Biochemist: The target is a bacterial DUF3276 family protein.

Its sequence is: MGEKNNYPNKNEFYTTKLRAGRRIYYFNVKMNKNGDKYLVIKESRKEGEDKIIRTRIMVYEEDIYGFMNKFKDAFEVMTSRDVTKKDRGE

The starting minibinder is: GKVSPPEKFVIIKGGNTYTSKVYLKDGNLIIDQQDKDKKLDKKTAEFIAMSVVSEFAKELSPDNYVYVRDIKGKEIKFKVKDIFKLLQ

Backbone model:
């Protein structure tokens, strides 16, 4: 019986959040007992009066670089295109 | 019994994606795998249970159970306390 490691939140390494109206996005970096890190993206979205919709995406360390590369590809398309045509006109 | 609203839970590990619908039923954690082309074996179920339990730990009693179920009706059961032990 080595050391006890029973802290509920000690594996939480980093957290940040983005409030986007009826949605809150959490970005949590956690570490398992073996020192491996993983990302948890959590969306909480209020829908209607009393309904909360929750989704979690958990990405382990061996896939985080691939995940980030695909996110960056999407980000670059989103921000380098003029998708927002300033004039919705007519 | 008491059934919580389900939440979508996606795990990405080792080039694989596992998609679950997760909810509480009478204090037990129910993990319904949505992946139509994946077989559930005990090692995979244990990994999924560890991942989900790590996020639901504060809502679970050690005396309750975790059920991992695939779309074909296979069910693998764990005691929460045993999963907690694996996470320590």
């Amino acid at each position: 019986m080595g050391e006890k490691n029973n802290y509920p939140n000690k594996n939480e390494f980093y957290t940040t959040k983005l409030r986007a109206g009826r949605r809150i996005y959490y970005f949590n970096v956690k570490m398992n007992k073996n020192g491996d890190k993983y990302l948890v993206i959590k969306e909480s979205r209020k829908e209607g009066e009393d309904k909360i919709i929750r989704t979690r995406i958990m990405v382990y360390e061996e896939d985080i670089y691939g995940f980030m590369n695909k996110f960056k590809d999407a980000f670059e398309v989103m921000t380098s295109r003029d998708v927002t045509k300033k004039d919705r006109g007519e | 019994g008491k059934v919580s609203p389900p939440e979508k839970f996606v795990i990405i590990k080792g080039g694989n994606t596992y998609t679950s619908k997760v909810y509480l039923k009478d204090g037990n954690l129910i993990i319904d795998q949505q992946d139509k082309d994946k077989k559930l074996d005990k090692k995979t179920a244990e990994f999924i249970a560890m991942s989900v339990v790590s996020e639901f730990a504060k809502e679970l009693s050690p005396d309750n159970y975790v059920y991992v179920r695939d779309i074909k009706g296979k069910e693998i059961k764990f005691k929460v306390k045993d999963i907690f032990k694996l996470l320590q």

All structures and binding outcomes discussed here are computed predictions, and none comes from an assay.

The first step is E7D/E55M. Binder E7, in the first strand, lies against target R54 and forms a salt bridge with R56. Binder E55, in the first helix, pairs with target K30 and R56 and touches V40 and M58. What is the expected outcome?

Structural biologist: Binding is likely much impaired, so the starting design remains the parent sequence. The variant cannot be placed reliably on the target. Losing the charge at position 55 may matter, but the shorter acid at 7 could contribute too.

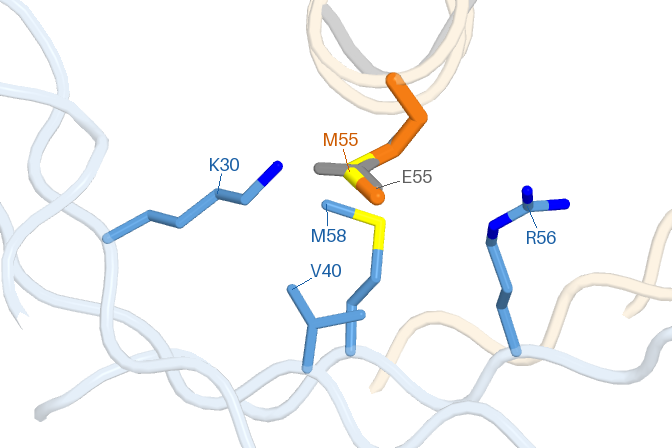
Binder E55M is shown with target K30, V40, R56 and M58, with the old side chain gray, the new one orange and target residues blue. Here and below, any dashes link polar atoms that lie close in one sampled model; the text goes by what most predictions agree on, which may be fewer bonds.

Biochemist: Binder G15, in the loop after the first strand, hydrogen-bonds through its backbone to target D63. Does predicted binding rise after G15K?

Structural biologist: No, it falls. The lysine finds no lasting partner, and binder I11 loses contact with target Y60, although binder S54 gains a hydrogen bond to target Y38. The loop may need glycine's small size or backbone freedom.

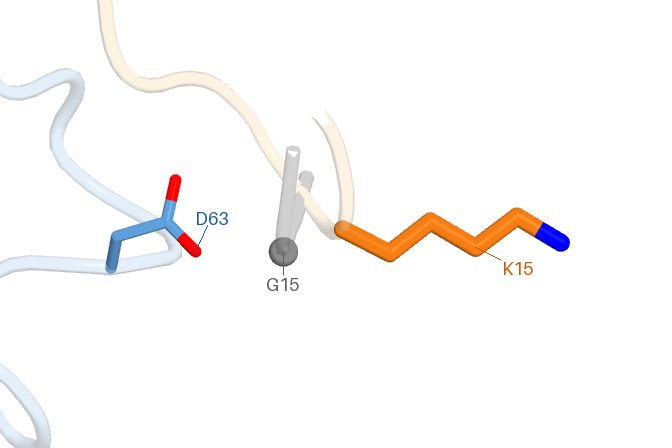
Binder G15K is shown with target D63.

Biochemist: Binder I11, in the strand, touches target Y60. Binder S51, in the first helix, hydrogen-bonds to that tyrosine and touches target M58. Would I11M/S51Y bind less well than the parent sequence?

Structural biologist: Yes, it is predicted to bind less well. No dependable arrangement of the complex emerges. A tyrosine might crowd the space that serine fits, but its effect cannot be separated from the methionine's.

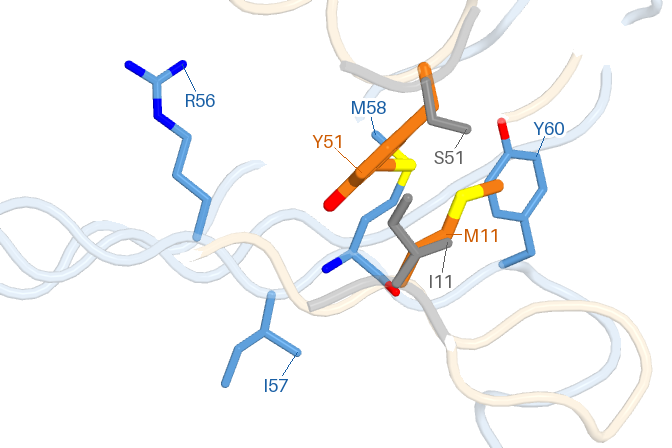
Binder I11M/S51Y is shown with target R56, I57, M58 and Y60.

Biochemist: In the binder's first helix, F56 only grazes target R56, and K58 has no consistent contact. Is F56Y/K58D a poorer binder than the parent sequence?

Structural biologist: No, it is predicted to be a better binder, and both substitutions carry forward. Binder Y56 still only grazes target R56, and binder D58 brushes target N5, so the contacts do not explain the gain. Trading a positive charge for a negative one may suit the target's nearby lysines, but neither substitution is tested alone.

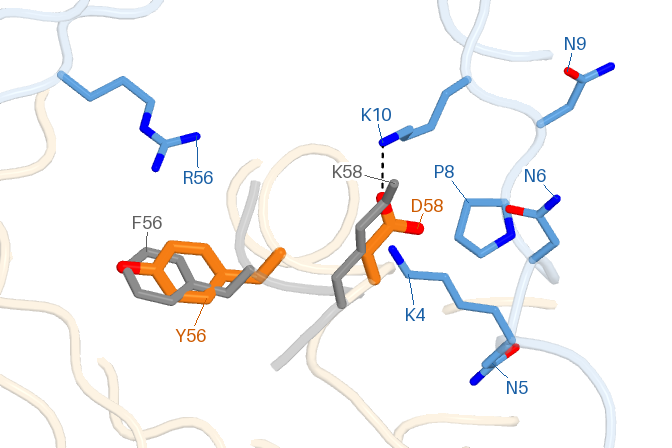
Binder F56Y/K58D is shown with target residues including K4, N5, K10 and R56.

Biochemist: Binder K8 pairs its backbone with target R54 and R56 and rests against T55. Binder E55 still forms salt bridges with target K30 and R56. Is K8L/E55A better, worse or equivalent?

Structural biologist: It is a worse binder in the prediction. Binder L8 keeps the lysine's contacts, whereas A55 merely touches target R56. The lost salt bridges are the likelier cause, though the leucine may share responsibility.

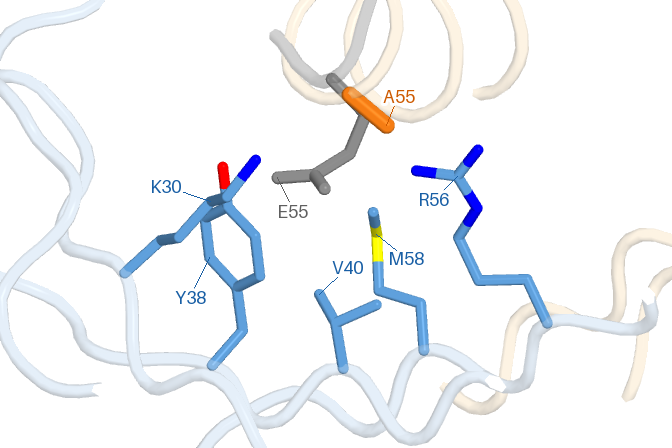
Binder E55A is shown with target K30, Y38, V40, R56 and M58.

Biochemist: The next step is K8P alone, at that same strand position beside target R54, T55 and R56. What is expected relative to the parent sequence?

Structural biologist: Binding is likely improved, and K8P joins the parent sequence. The proline keeps the contact with target T55 and the backbone bond to R56 but, having no amide hydrogen, gives up the one to R54. Binder E7 now hydrogen-bonds to the backbone of target R54, and binder P5 settles against target I53. Proline's rigidity may shape the start of the strand to favor these contacts.

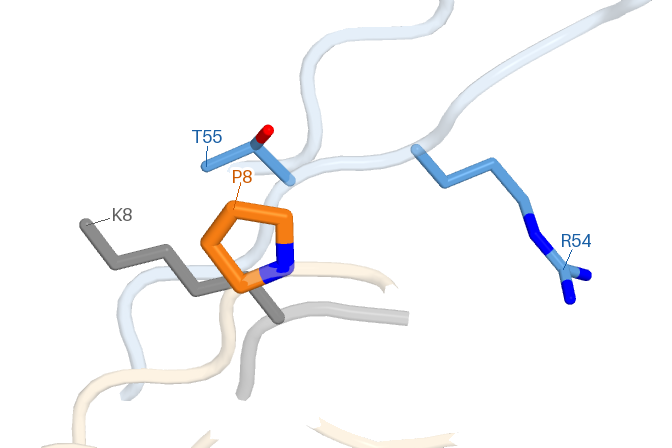
Binder K8P is shown with target R54 and T55.

Biochemist: P8Q replaces that binder proline, which sits against target T55 and bonds to R56, with a flexible polar residue. Does binding rise?

Structural biologist: No, predicted binding falls. Glutamine restores the backbone bond to target R54, but binder E7 loses its hydrogen bond there and binder P5 leaves target I53. This suggests that the arrangement around proline is worth more than the recovered bond.

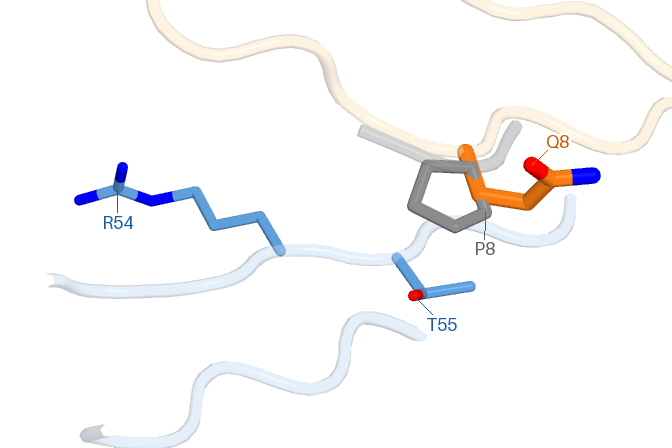
Binder P8Q is shown with target R54 and T55.

Biochemist: Binder K25, in the second strand, makes no persistent target contact, while binder S51 touches target M58 and hydrogen-bonds to Y60. Would K25E/S51N bind less well than the parent sequence?

Structural biologist: No, it is expected to bind better, and it becomes the parent sequence. Binder N51 keeps serine's contacts and also nestles against target Y60, while binder I11 shifts from Y60 to target M58. Asparagine may fill this spot better while staying polar. Binder E25 has no regular partner, but its charge could help at a distance, so the credit belongs to the pair.

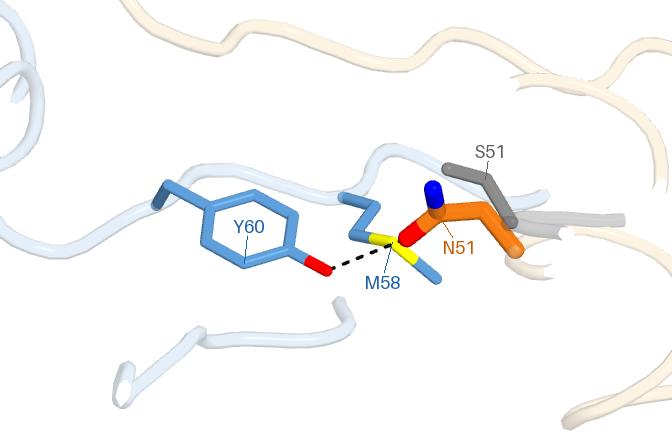
Binder S51N is shown with target M58 and Y60.

Biochemist: P8D puts an acid in place of the binder proline that contacts target T55 and R56. Is this a poorer binder than the parent sequence?

Structural biologist: Yes, it is modelled as a poorer binder. Like glutamine, aspartate regains the backbone bond to target R54, while binder E7 loses its hydrogen bond there and binder P5 leaves target I53. Even beside two target arginines, backbone shape seems to count for more than charge.

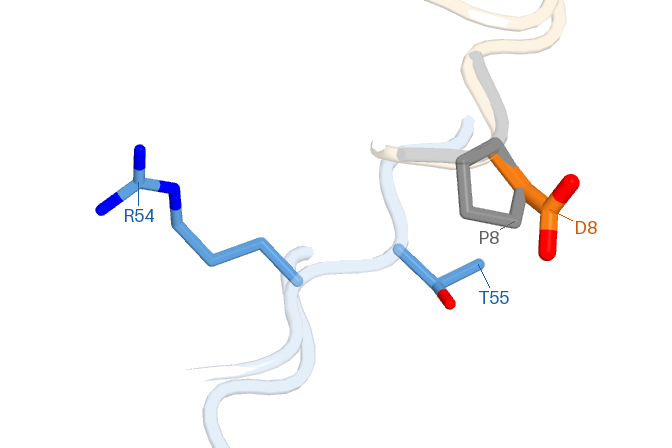
Binder P8D is shown with target R54 and T55.

Biochemist: Binder K13, at the end of the first strand, lies along target Y60 and forms a salt bridge with E62. Is K13T better, worse or equivalent?

Structural biologist: The prediction is a worse binder. Threonine still touches target Y60, hydrogen-bonds to E62 and adds a bond from its backbone to D63. These neutral interactions apparently do not replace the charge pair.

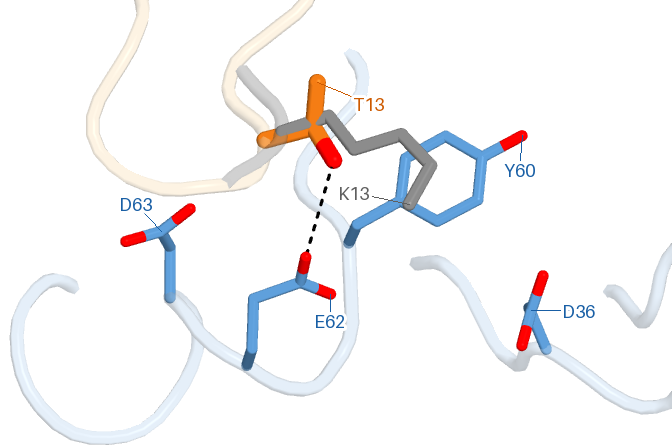
Binder K13T is shown with target D36, Y60, E62 and D63.

Biochemist: Binder E7 has a salt bridge and a hydrogen bond with target R54, and binder N51 touches target M58 and hydrogen-bonds to Y60. What is the expected outcome of E7Y/N51W?

Structural biologist: Binding is likely to be greatly impaired. Binder Y7 rests on target I52 and R54, and binder W51 on target Y38, M58 and Y60, but the polar bonds at both positions disappear. Extra aromatic surface probably cannot make up for them.

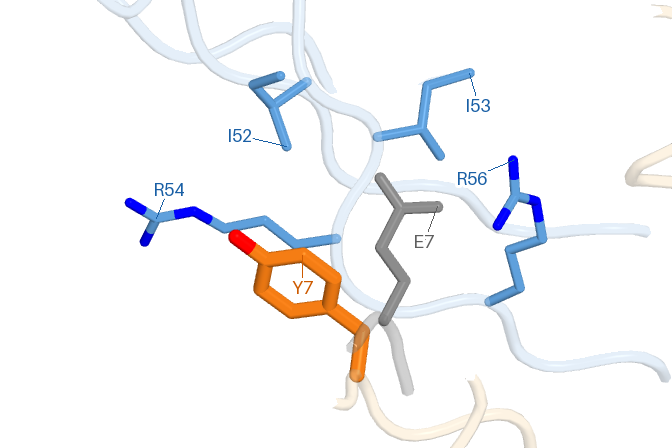
Binder E7Y is shown with target I52, I53, R54 and R56.

Biochemist: Binder F9, in the first strand, lies over target R56 and M58. Binder F84, in the second helix, touches the target's own P8. Does binding rise after F9L/F84L?

Structural biologist: No, it is predicted to fall. Binder L9 keeps the same partners, while binder L84 touches target Y7 instead. Leucine may cover these surfaces less fully than a flat ring, though either substitution could be responsible.

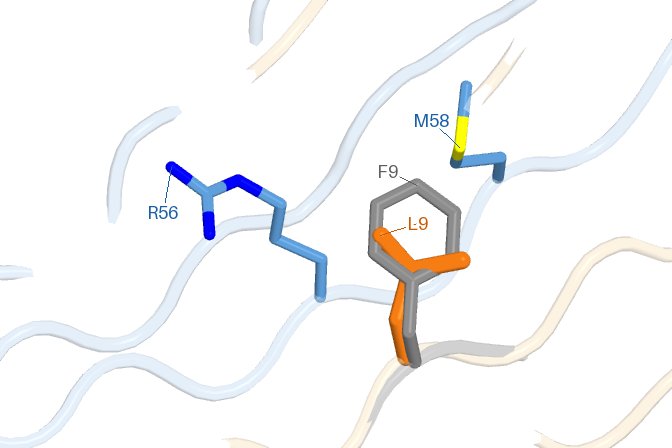
Binder F9L is shown with target R56 and M58.

Biochemist: Binder V10 pairs its backbone with target R56 and M58 and sits against I57, and binder G15 bonds to target D63. Would V10K/G15I bind less well than the parent sequence?

Structural biologist: Yes, far less well by prediction, with no trustworthy bound structure. Lysine would bring a charge against a hydrophobic side chain, and branched isoleucine could strain the loop. Either might disrupt the strand pairing.

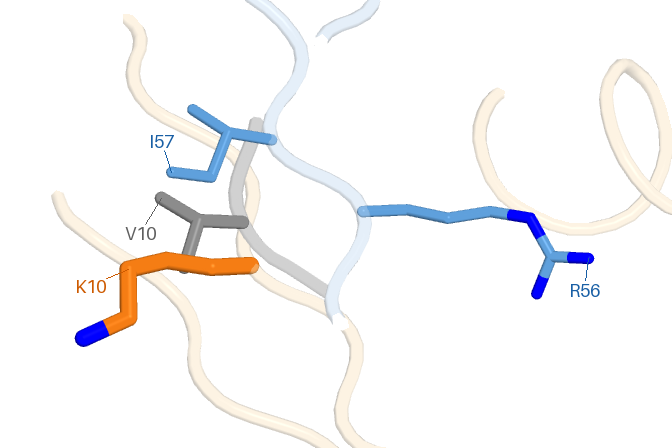
Binder V10K is shown with target R56 and I57.

Biochemist: E7N/G15R changes the binder glutamate that pairs with target R54 and the glycine that bonds to target D63. Is this a poorer binder?

Structural biologist: Yes, it is expected to be a much poorer one. Binder N7 only touches target R54, which loses its salt bridges to both binder position 7 and binder E59. Binder R15 keeps the backbone bond to target D63. The lost charge pairs may be to blame, as may the cost of replacing glycine.

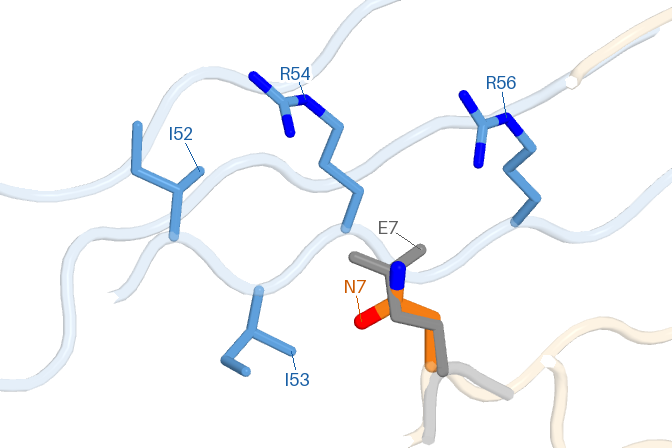
Binder E7N is shown with target I52, I53, R54 and R56.

Biochemist: Binder P8 contacts target T55 and R56, and binder K13 contacts target Y60 and E62. Is P8Y/K13E better, worse or equivalent?

Structural biologist: It is computed to be a far worse binder, and its placement is too uncertain to read contacts from. Glutamate would probably be repelled by target E62, and the proline's constraint is lost as well.

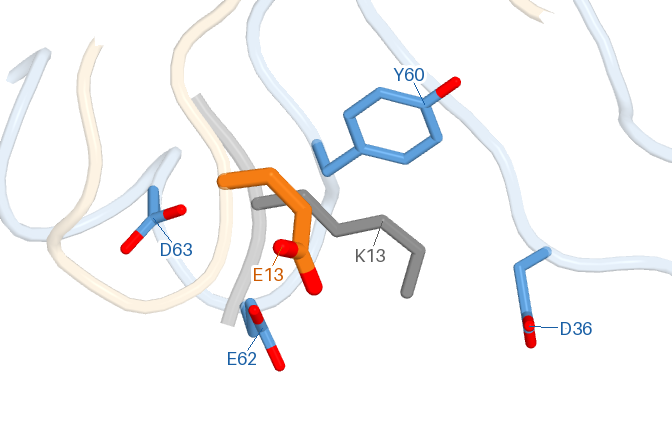
Binder K13E is shown with target D36, Y60, E62 and D63.

Biochemist: Binder I11 rests against target M58, and binder K13 lies along target Y60 and pairs with E62. What is expected of I11F/K13I?

Structural biologist: Binding is likely severely impaired, again without a reliable complex. Isoleucine cannot form the salt bridge, which fits the other losses at position 13, and phenylalanine may add crowding.

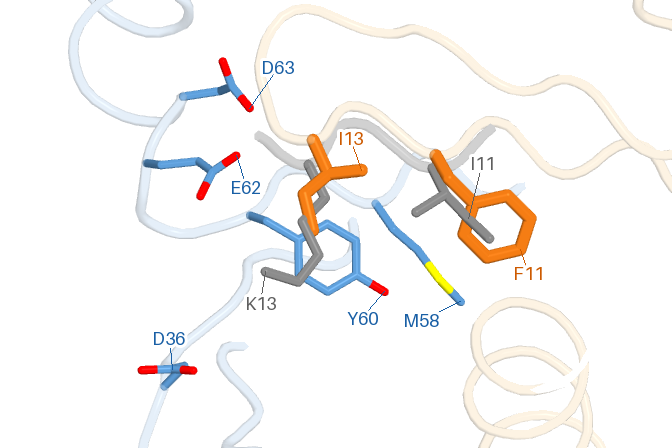
Binder I11F/K13I is shown with target D36, M58, Y60, E62 and D63.

Biochemist: Which design is best overall?

Structural biologist: The one carrying K8P/K25E/S51N/F56Y/K58D. It is predicted to bind far better than the starting design, and its interface is modelled with confidence.

Its sequence is: GKVSPPEPFVIIKGGNTYTSKVYLEDGNLIIDQQDKDKKLDKKTAEFIAMNVVSEYADELSPDNYVYVRDIKGKEIKFKVKDIFKLLQ

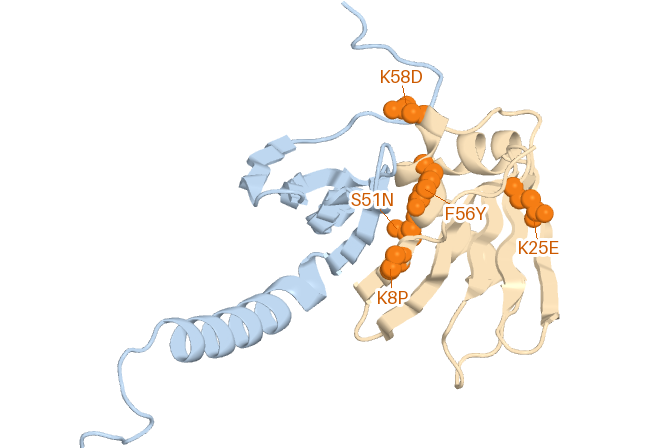
The whole final complex is shown with the target pale blue, the binder pale orange and the side chains that differ from the start as orange spheres.

Biochemist: What does this target want from a binder?

Structural biologist: The predictions favor a strand that pairs with the target's own, with binder positions 8, 10 and 12 bonding to the backbone of target R56, M58 and Y60. On the binder, they favor proline at 8, followed by the hydrophobic run of F9, V10, I11 and I12.

Around that core they favor complementary charges: binder E7 and E59 for target R54, binder E55 for target K30 and R56, and binder K13 for target E62. A compact polar residue at binder position 51 suits target Y60. Binder E25, Y56 and D58 belong to favored pairs of substitutions, though their individual contributions are unknown.

The clearest things to avoid, each shown by a single substitution, are replacing binder P8, giving up the charge of K13 and putting lysine in place of G15. Paired substitutions also argue, less directly, against removing the binder's acids at 7 and 55, placing a charge at 10, shrinking the rings at 9 and 84, or putting a large aromatic at 51.